# Designing a minibinder against a PqqD family protein

The target is a PqqD family protein from Ignavibacteriota.

Target sequence: MPQLNLLELISDDLIPVRKVQHEIINNFVVLKFKNSKKGFIDKLFFKNKKEVTYKIDLDEIGSFIWLLIDGKKSVNSLINFTSEKFGEKVEPVDQRVKLFLKQMNDNHLIILFKKEENKSINS

Starting binder: MPEGERVREYEKDGVRITLIIDEKGRVKIIFEYNGKRSENRITLVNKDEDMDEVAFVIAMWFFRDFYMRVRRQ

In silico complex, binder last:
Amino acid sequence: MPQLNLLELISDDLIPVRKVQHEIINNFVVLKFKNSKKGFIDKLFFKNKKEVTYKIDLDEIGSFIWLLIDGKKSVNSLINFTSEKFGEKVEPVDQRVKLFLKQMNDNHLIILFKKEENKSINS
Amino acid sequence: MPEGERVREYEKDGVRITLIIDEKGRVKIIFEYNGKRSENRITLVNKDEDMDEVAFVIAMWFFRDFYMRVRRQ
């Protein structure tokens, strides 16, 4: 069997939405979230803490991708915009964007969904 | 059968949001406000999560566009 292929795990037609707030500090995105459904670490280690704010610093490429996420752009669109912005710095761009999205999804920082394809139907 | 569709309705300030969710993670999102209606159909990818909560989060992203369009009329 081939190695785990991120391209097969995250289909190009999926669409992400953000689940958490962020700040921009020194031109980079810092993700901020509280003890909610995304508090799986708290559930394992700190099961009764009050609101704890978690921070995740994104690098330049991750910041760019995160800010593009709007519930409208597909994974394919995110790949195209990221390739246009960074060129060779981000190659192989499809794998890097999909890895980022997988990490965000696994940590419950985004939600992935598929929009149904429109079929022409008369009314 | 227990595998039927689930319906969740939310209403506040003249806005009605209806989510129709089946066991396969297909969701119909219906907004109604000021005599206008829209419908969006999506499929959830992560079916292990709370589908009601996940669908609602997605619906809120769609709702912003709907509400702004209706308010401008």

All structures and binding effects here come from computed models of the complex, not from measurements.

## The binder's fourth strand, loop and helix

Step 1. Each step is compared with the reference, the best design so far, initially the starting binder. Binder I42, on the fourth strand, rests against target F113. What does I42→Q do?

Prediction: The design is far less likely to bind, by the model, which finds no reliable placement for it. A polar amide is probably a poor partner for the aromatic ring that isoleucine covers.

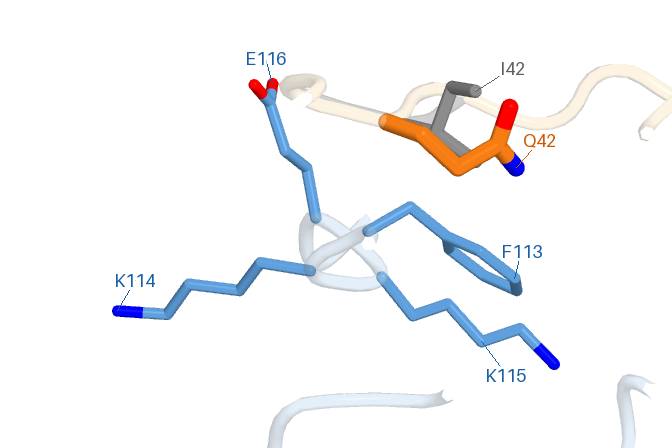
I42→Q near target F113, K114, K115 and E116, with the old side chain gray, the new one orange and target residues blue. Dashes in these pictures mark polar contacts in a single prediction; the text counts only contacts that most of the models share.

Step 2. Binder L44, on the same strand, grazes target L112, while loop residue E49 lies against target H108 and hydrogen-bonds to it. What follows from L44→V with E49→K?

Prediction: The modelled interaction is about as strong as before, and the reference stays. V44 brushes target I111, L112 and F113, K49 has no lasting partner, and binder I42 gains contact with target K115. The H108 bond seems dispensable here, unless the changes offset each other.

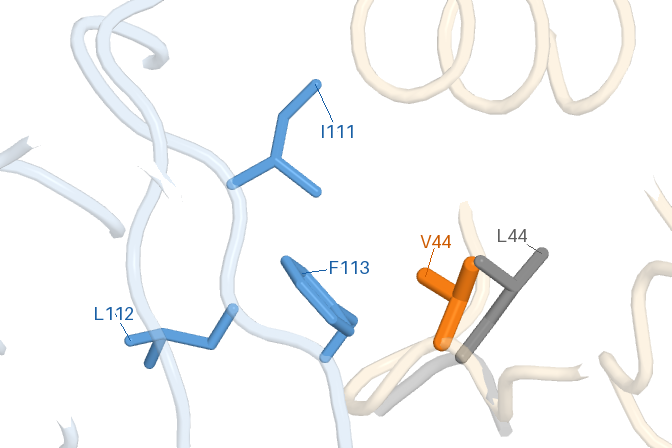
L44→V beside target I111, L112 and F113.

Step 3. On the binder's helix, W61 touches target V17, R18 and D70 and hydrogen-bonds to the R18 backbone. How does W61→E fare?

Prediction: The substitution is predicted to diminish binding, and the complex becomes uncertain. Glutamate likely cannot replace the broad indole surface, and its charge may repel target D70.

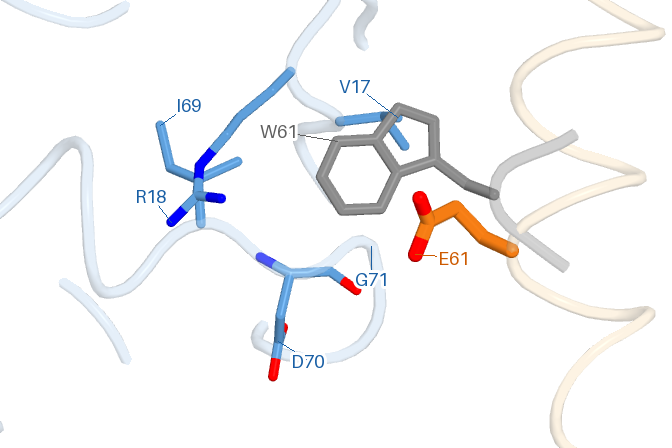
W61→E among target V17, R18, I69, D70 and G71.

Step 4. Binder E49 reaches from the loop to bond with target H108. What if E49→D keeps the charge on a shorter side chain?

Prediction: Modelled binding is essentially unchanged, so E49 stays. D49 only skims H108, again suggesting that this reference depends little on that bond.

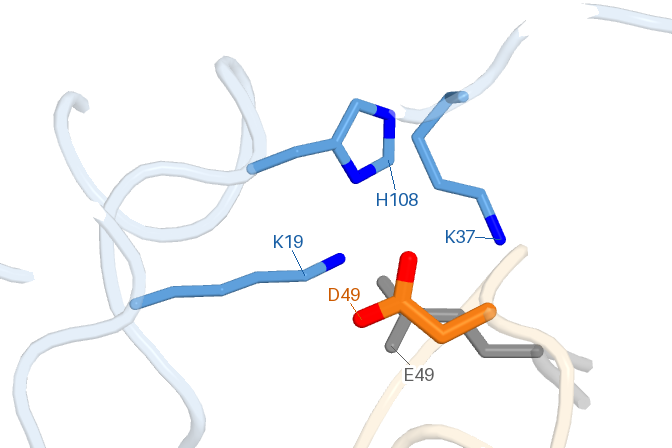
E49→D with target K19, K37 and H108.

Step 5. In the binder's helix, I58 sits against target I111 and F113, and D65 forms a salt bridge with target K72. What do I58→L and D65→L do together?

Prediction: The modelled interaction gets weaker. L58 adds target V17 to its partners, and L65 touches K72 without pairing charges. Elsewhere, binder I42 gains target K115 and binder V45 loses target F113. The missing salt bridge may matter, but this step cannot separate the substitutions.

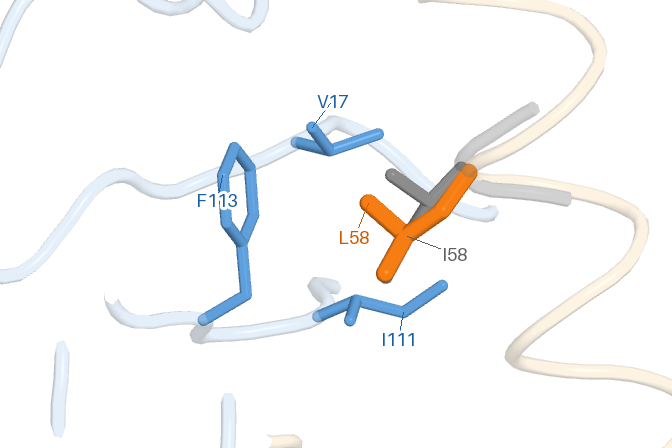
I58→L facing target V17, I111 and F113.

Step 6. Binder R26, on the third strand, hardly reaches target E116, and loop residue N46 hydrogen-bonds to target N105. How does the design respond to R26→Y and N46→Q?

Prediction: It is about as likely to bind, by the model, and neither substitution is kept. Y26 stays peripheral, while Q46 retains the N105 bond and meets target I111. The longer amide apparently does much the same job.

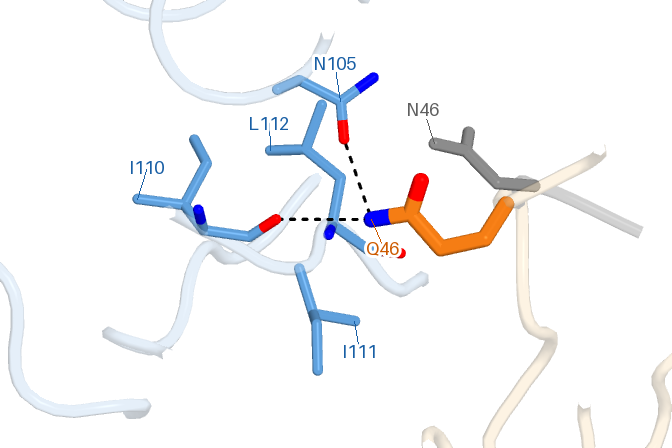
N46→Q near target N105, I110, I111 and L112.

Step 7. Binder E49 bonds to target H108, and binder I58 lies on target I111 and F113. What happens when E49→A and I58→V shorten both?

Prediction: Expected binding holds level, and the reference is unchanged. A49 makes no persistent contact, but V58 still reaches I111 and F113, so a smaller branched side chain seems adequate there.

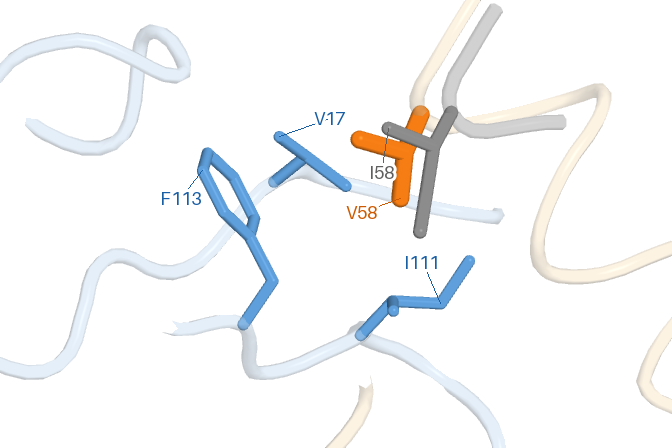
I58→V beside target V17, I111 and F113.

## The helix face and the adjoining loop

Step 8. Binder D65 pairs its charge with target K72. What is the effect of D65→Y?

Prediction: The modelled interaction gets much stronger, and this design becomes the reference. Y65 lies against K72 and hydrogen-bonds to the backbone of target D70. A ring along the lysine's carbon chain, with a hydroxyl to anchor it, plausibly outweighs the salt bridge. The leucine tried earlier has no such anchor.

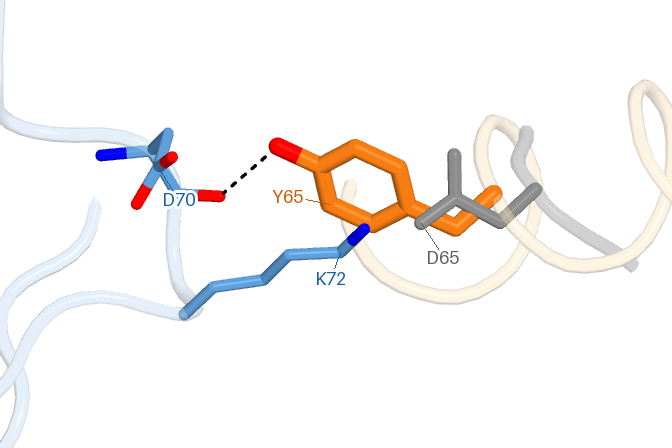
D65→Y with target D70 and K72.

Step 9. In this reference, binder N46 only brushes target N105 and L112. Binder E49 touches and hydrogen-bonds to target H108 and also forms a salt bridge with target K19. What comes of N46→A with E49→N?

Prediction: The pair is predicted to diminish binding sharply. A46 has no stable contact, and N49 merely grazes K19 and H108. The loop's polar contacts may matter more in this reference, though either substitution could be responsible.

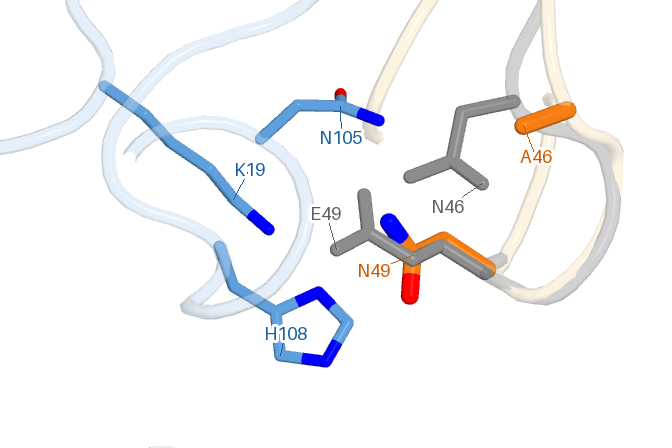
E49→N and N46→A near target K19, N105 and H108.

Step 10. On the binder's helix, V57 contacts target I111, while Y65 engages target K72 and the D70 backbone. Where do V57→Q and Y65→L lead?

Prediction: By the model, binding becomes far less likely, with no dependable arrangement of the chains. Leucine lacks tyrosine's hydroxyl, and glutamine puts a polar group by a nonpolar surface. Either or both could explain the loss.

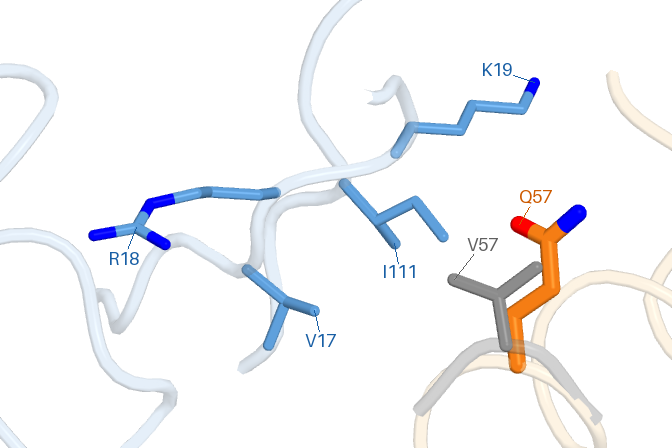
V57→Q among target V17, R18, K19 and I111.

Step 11. Binder V57 leans on target I111. What does the extra carbon of V57→I bring?

Prediction: Computed binding scarcely moves, and valine stays. I57 keeps I111 and also reaches target K19, a contact that apparently adds little.

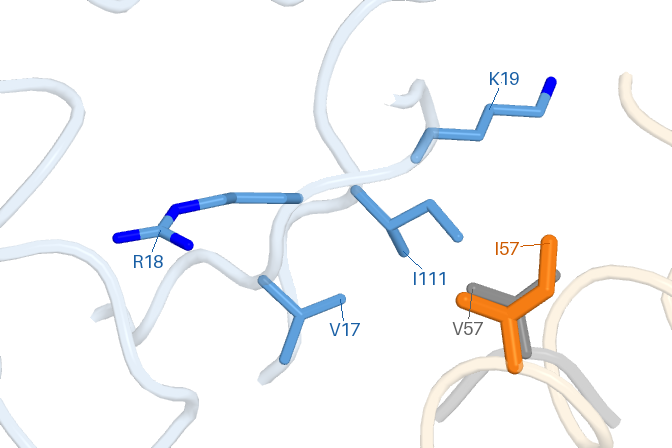
V57→I among target V17, R18, K19 and I111.

## Where the strand meets the loop

Step 12. Binder T43 makes a backbone-to-backbone hydrogen bond with target K114. Binder V45 does the same with target L112 and nestles against L14, L112 and F113. How do T43→I and V45→W change things?

Prediction: Together they are predicted to boost binding, and both enter the reference. The backbone bonds persist, and I43 adds contact with target K114 and E116. W45 leaves F113 but spreads across target L9, I10, L14, N105 and L112. Burying more nonpolar surface is a likely reason, although neither substitution is tested alone.

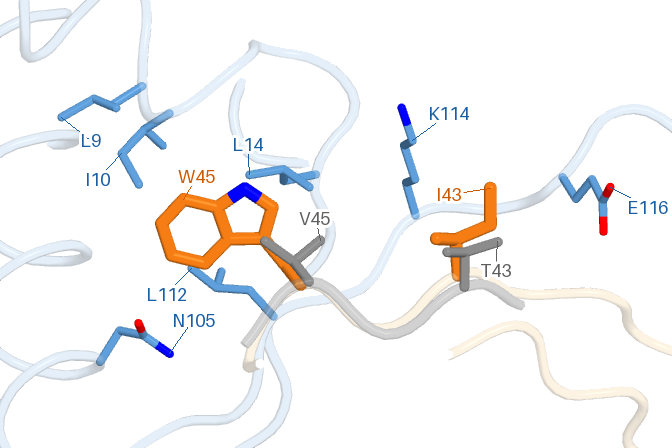
V45→W and T43→I with target L9, I10, L14, N105, L112, K114 and E116.

Step 13. Binder L44 makes only glancing contact with target L112 and F113. What does L44→T do?

Prediction: The variant is much less likely to bind, by the model, and cannot be placed with confidence. Such faint contacts do not explain this. Since similarly shaped valine is tolerated in step 2, threonine's polarity may be the problem, perhaps unsettling the binder's own packing.

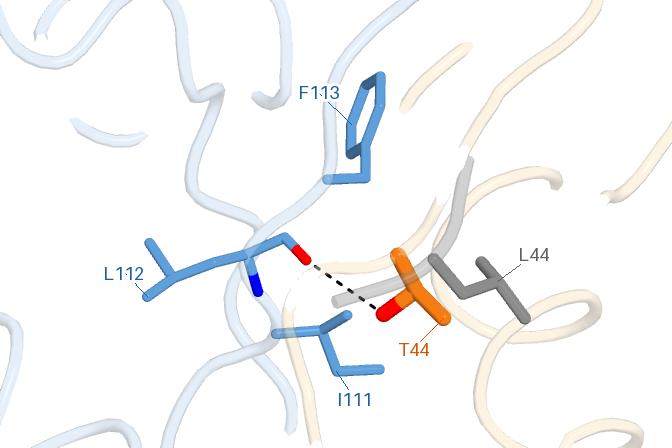
L44→T beside target I111, L112 and F113.

Step 14. Binder E49 still hydrogen-bonds to target H108. What if E49→Q keeps its length without its charge?

Prediction: The modelled interaction gets much weaker. Q49 loses H108 and only skims target K19, I110 and I111. Binder E53 gains a salt bridge with K19, which binder V57 now touches too, but binder I58 loses target I111 and F113, and binder F62 also loses F113. This suggests that the helix shifts off its nonpolar patch. Given the earlier tolerance of lysine and alanine, the need for glutamate seems to depend on the surrounding design.

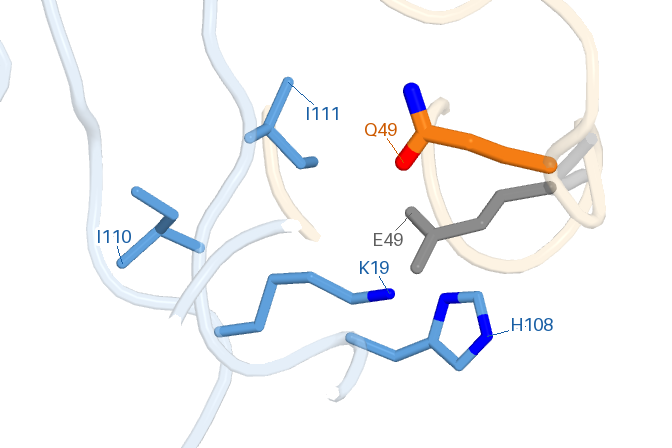
E49→Q near target K19, H108, I110 and I111.

## The helix against target V17, K19 and I111

Step 15. Binder W61 covers target V17, R18 and D70. How does another aromatic residue, W61→F, compare?

Prediction: This is predicted to diminish binding greatly. F61 retains V17 and D70 but loses R18. The site probably needs the reach of tryptophan's larger ring system.

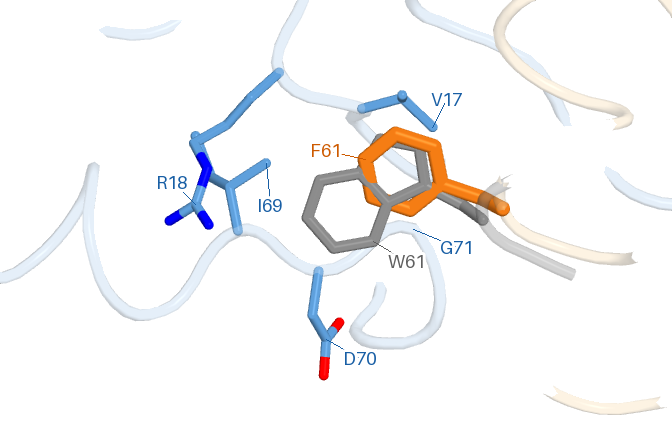
W61→F among target V17, R18, I69, D70 and G71.

Step 16. Binder I58 presses on target I111 and F113. What does I58→L do on its own?

Prediction: The modelled interaction weakens, even though L58 keeps both partners and adds target V17. The contacts alone do not account for that. Valine's tolerance in step 7 hints that branching close to the backbone fits better here.

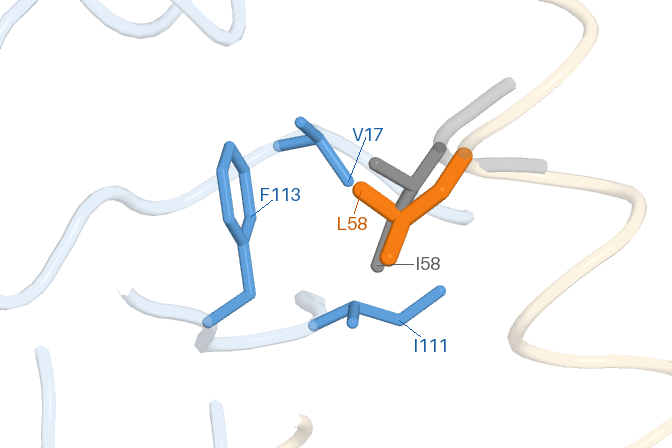
I58→L facing target V17, I111 and F113.

Step 17. Binder V54, early in the helix, touches target I111. What results from V54→N?

Prediction: The design is more likely to bind, by the model, and becomes the reference. N54 stays against I111 and adds a hydrogen bond to target K19. The position seems to border the nonpolar patch, where a small amide can serve both neighbors.

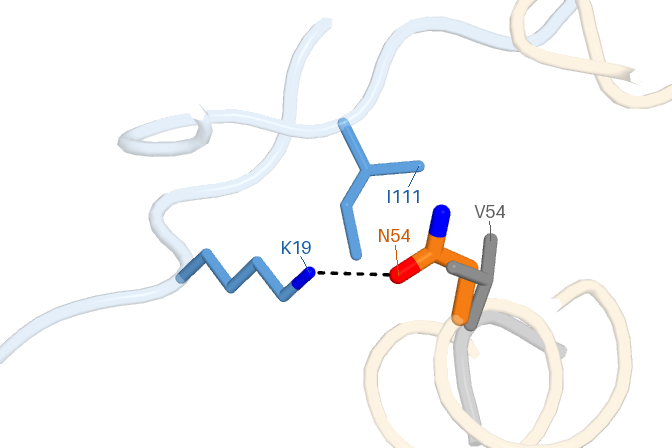
V54→N with target K19 and I111.

Step 18. Binder E49 touches and bonds to target H108. Binder W61 contacts target V17, R18 and D70, with a hydrogen bond to the R18 backbone. What do E49→L and W61→Y do?

Prediction: Binding is far less likely, by the model, and no trustworthy complex emerges. Leucine's side chain cannot hydrogen-bond, and tyrosine may not fill tryptophan's place. Both positions are sensitive in steps 14 and 15, so both may contribute.

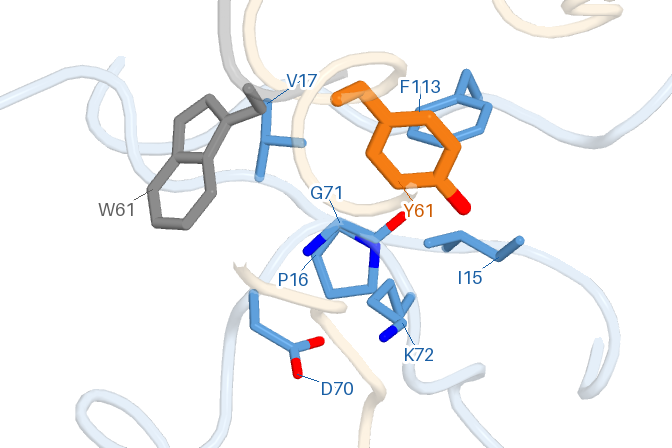
W61→Y, overlaid on the reference's pose, with target I15, P16, V17, D70, G71, K72 and F113.

## The whole interface

The best design is the reference from step 17, carrying T43→I, V45→W, V54→N and D65→Y. Its modelled interaction is much stronger than the starting binder's, and its interface is confidently predicted.

Final binder: MPEGERVREYEKDGVRITLIIDEKGRVKIIFEYNGKRSENRIILWNKDEDMDENAFVIAMWFFRYFYMRVRRQ

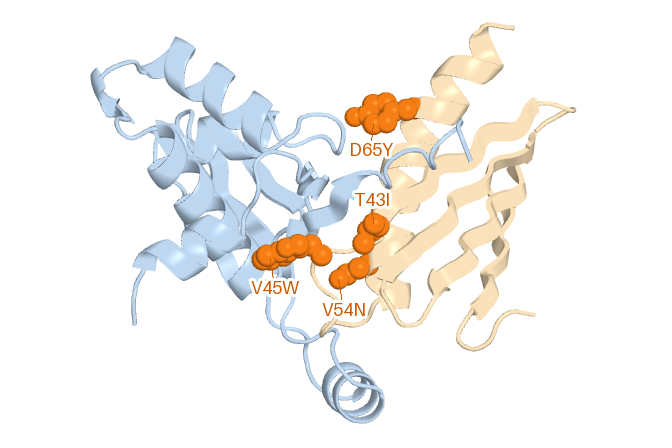
The final complex, with the target pale blue, the binder pale orange and side chains that differ from the start as orange spheres.

The predictions favor a binder whose backbone at positions 41, 43 and 45 pairs with target E116, K114 and L112. Along this stretch they favor nonpolar side chains: isoleucine at 42 against target F113, leucine or perhaps valine at 44, and I43 together with W45, which reaches target L9 and L14. In the loop, the preferred design has an amide at 46 for target N105 and glutamate at 49 for target H108.

On the helix, the models favor nonpolar V57, I58 and F62 over the patch formed by target I111 and F113, with asparagine at 54 bonding to target K19. Binder E53 pairs with target K37, though its contribution is untested. Further along, they favor tryptophan at 61 against target V17, R18 and D70, and tyrosine at 65 for target K72 and the D70 backbone.

The predictions argue against polar residues at 42 and 44, leucine at 58, smaller replacements for W61 and, once the other contacts are in place, giving up the glutamate at 49.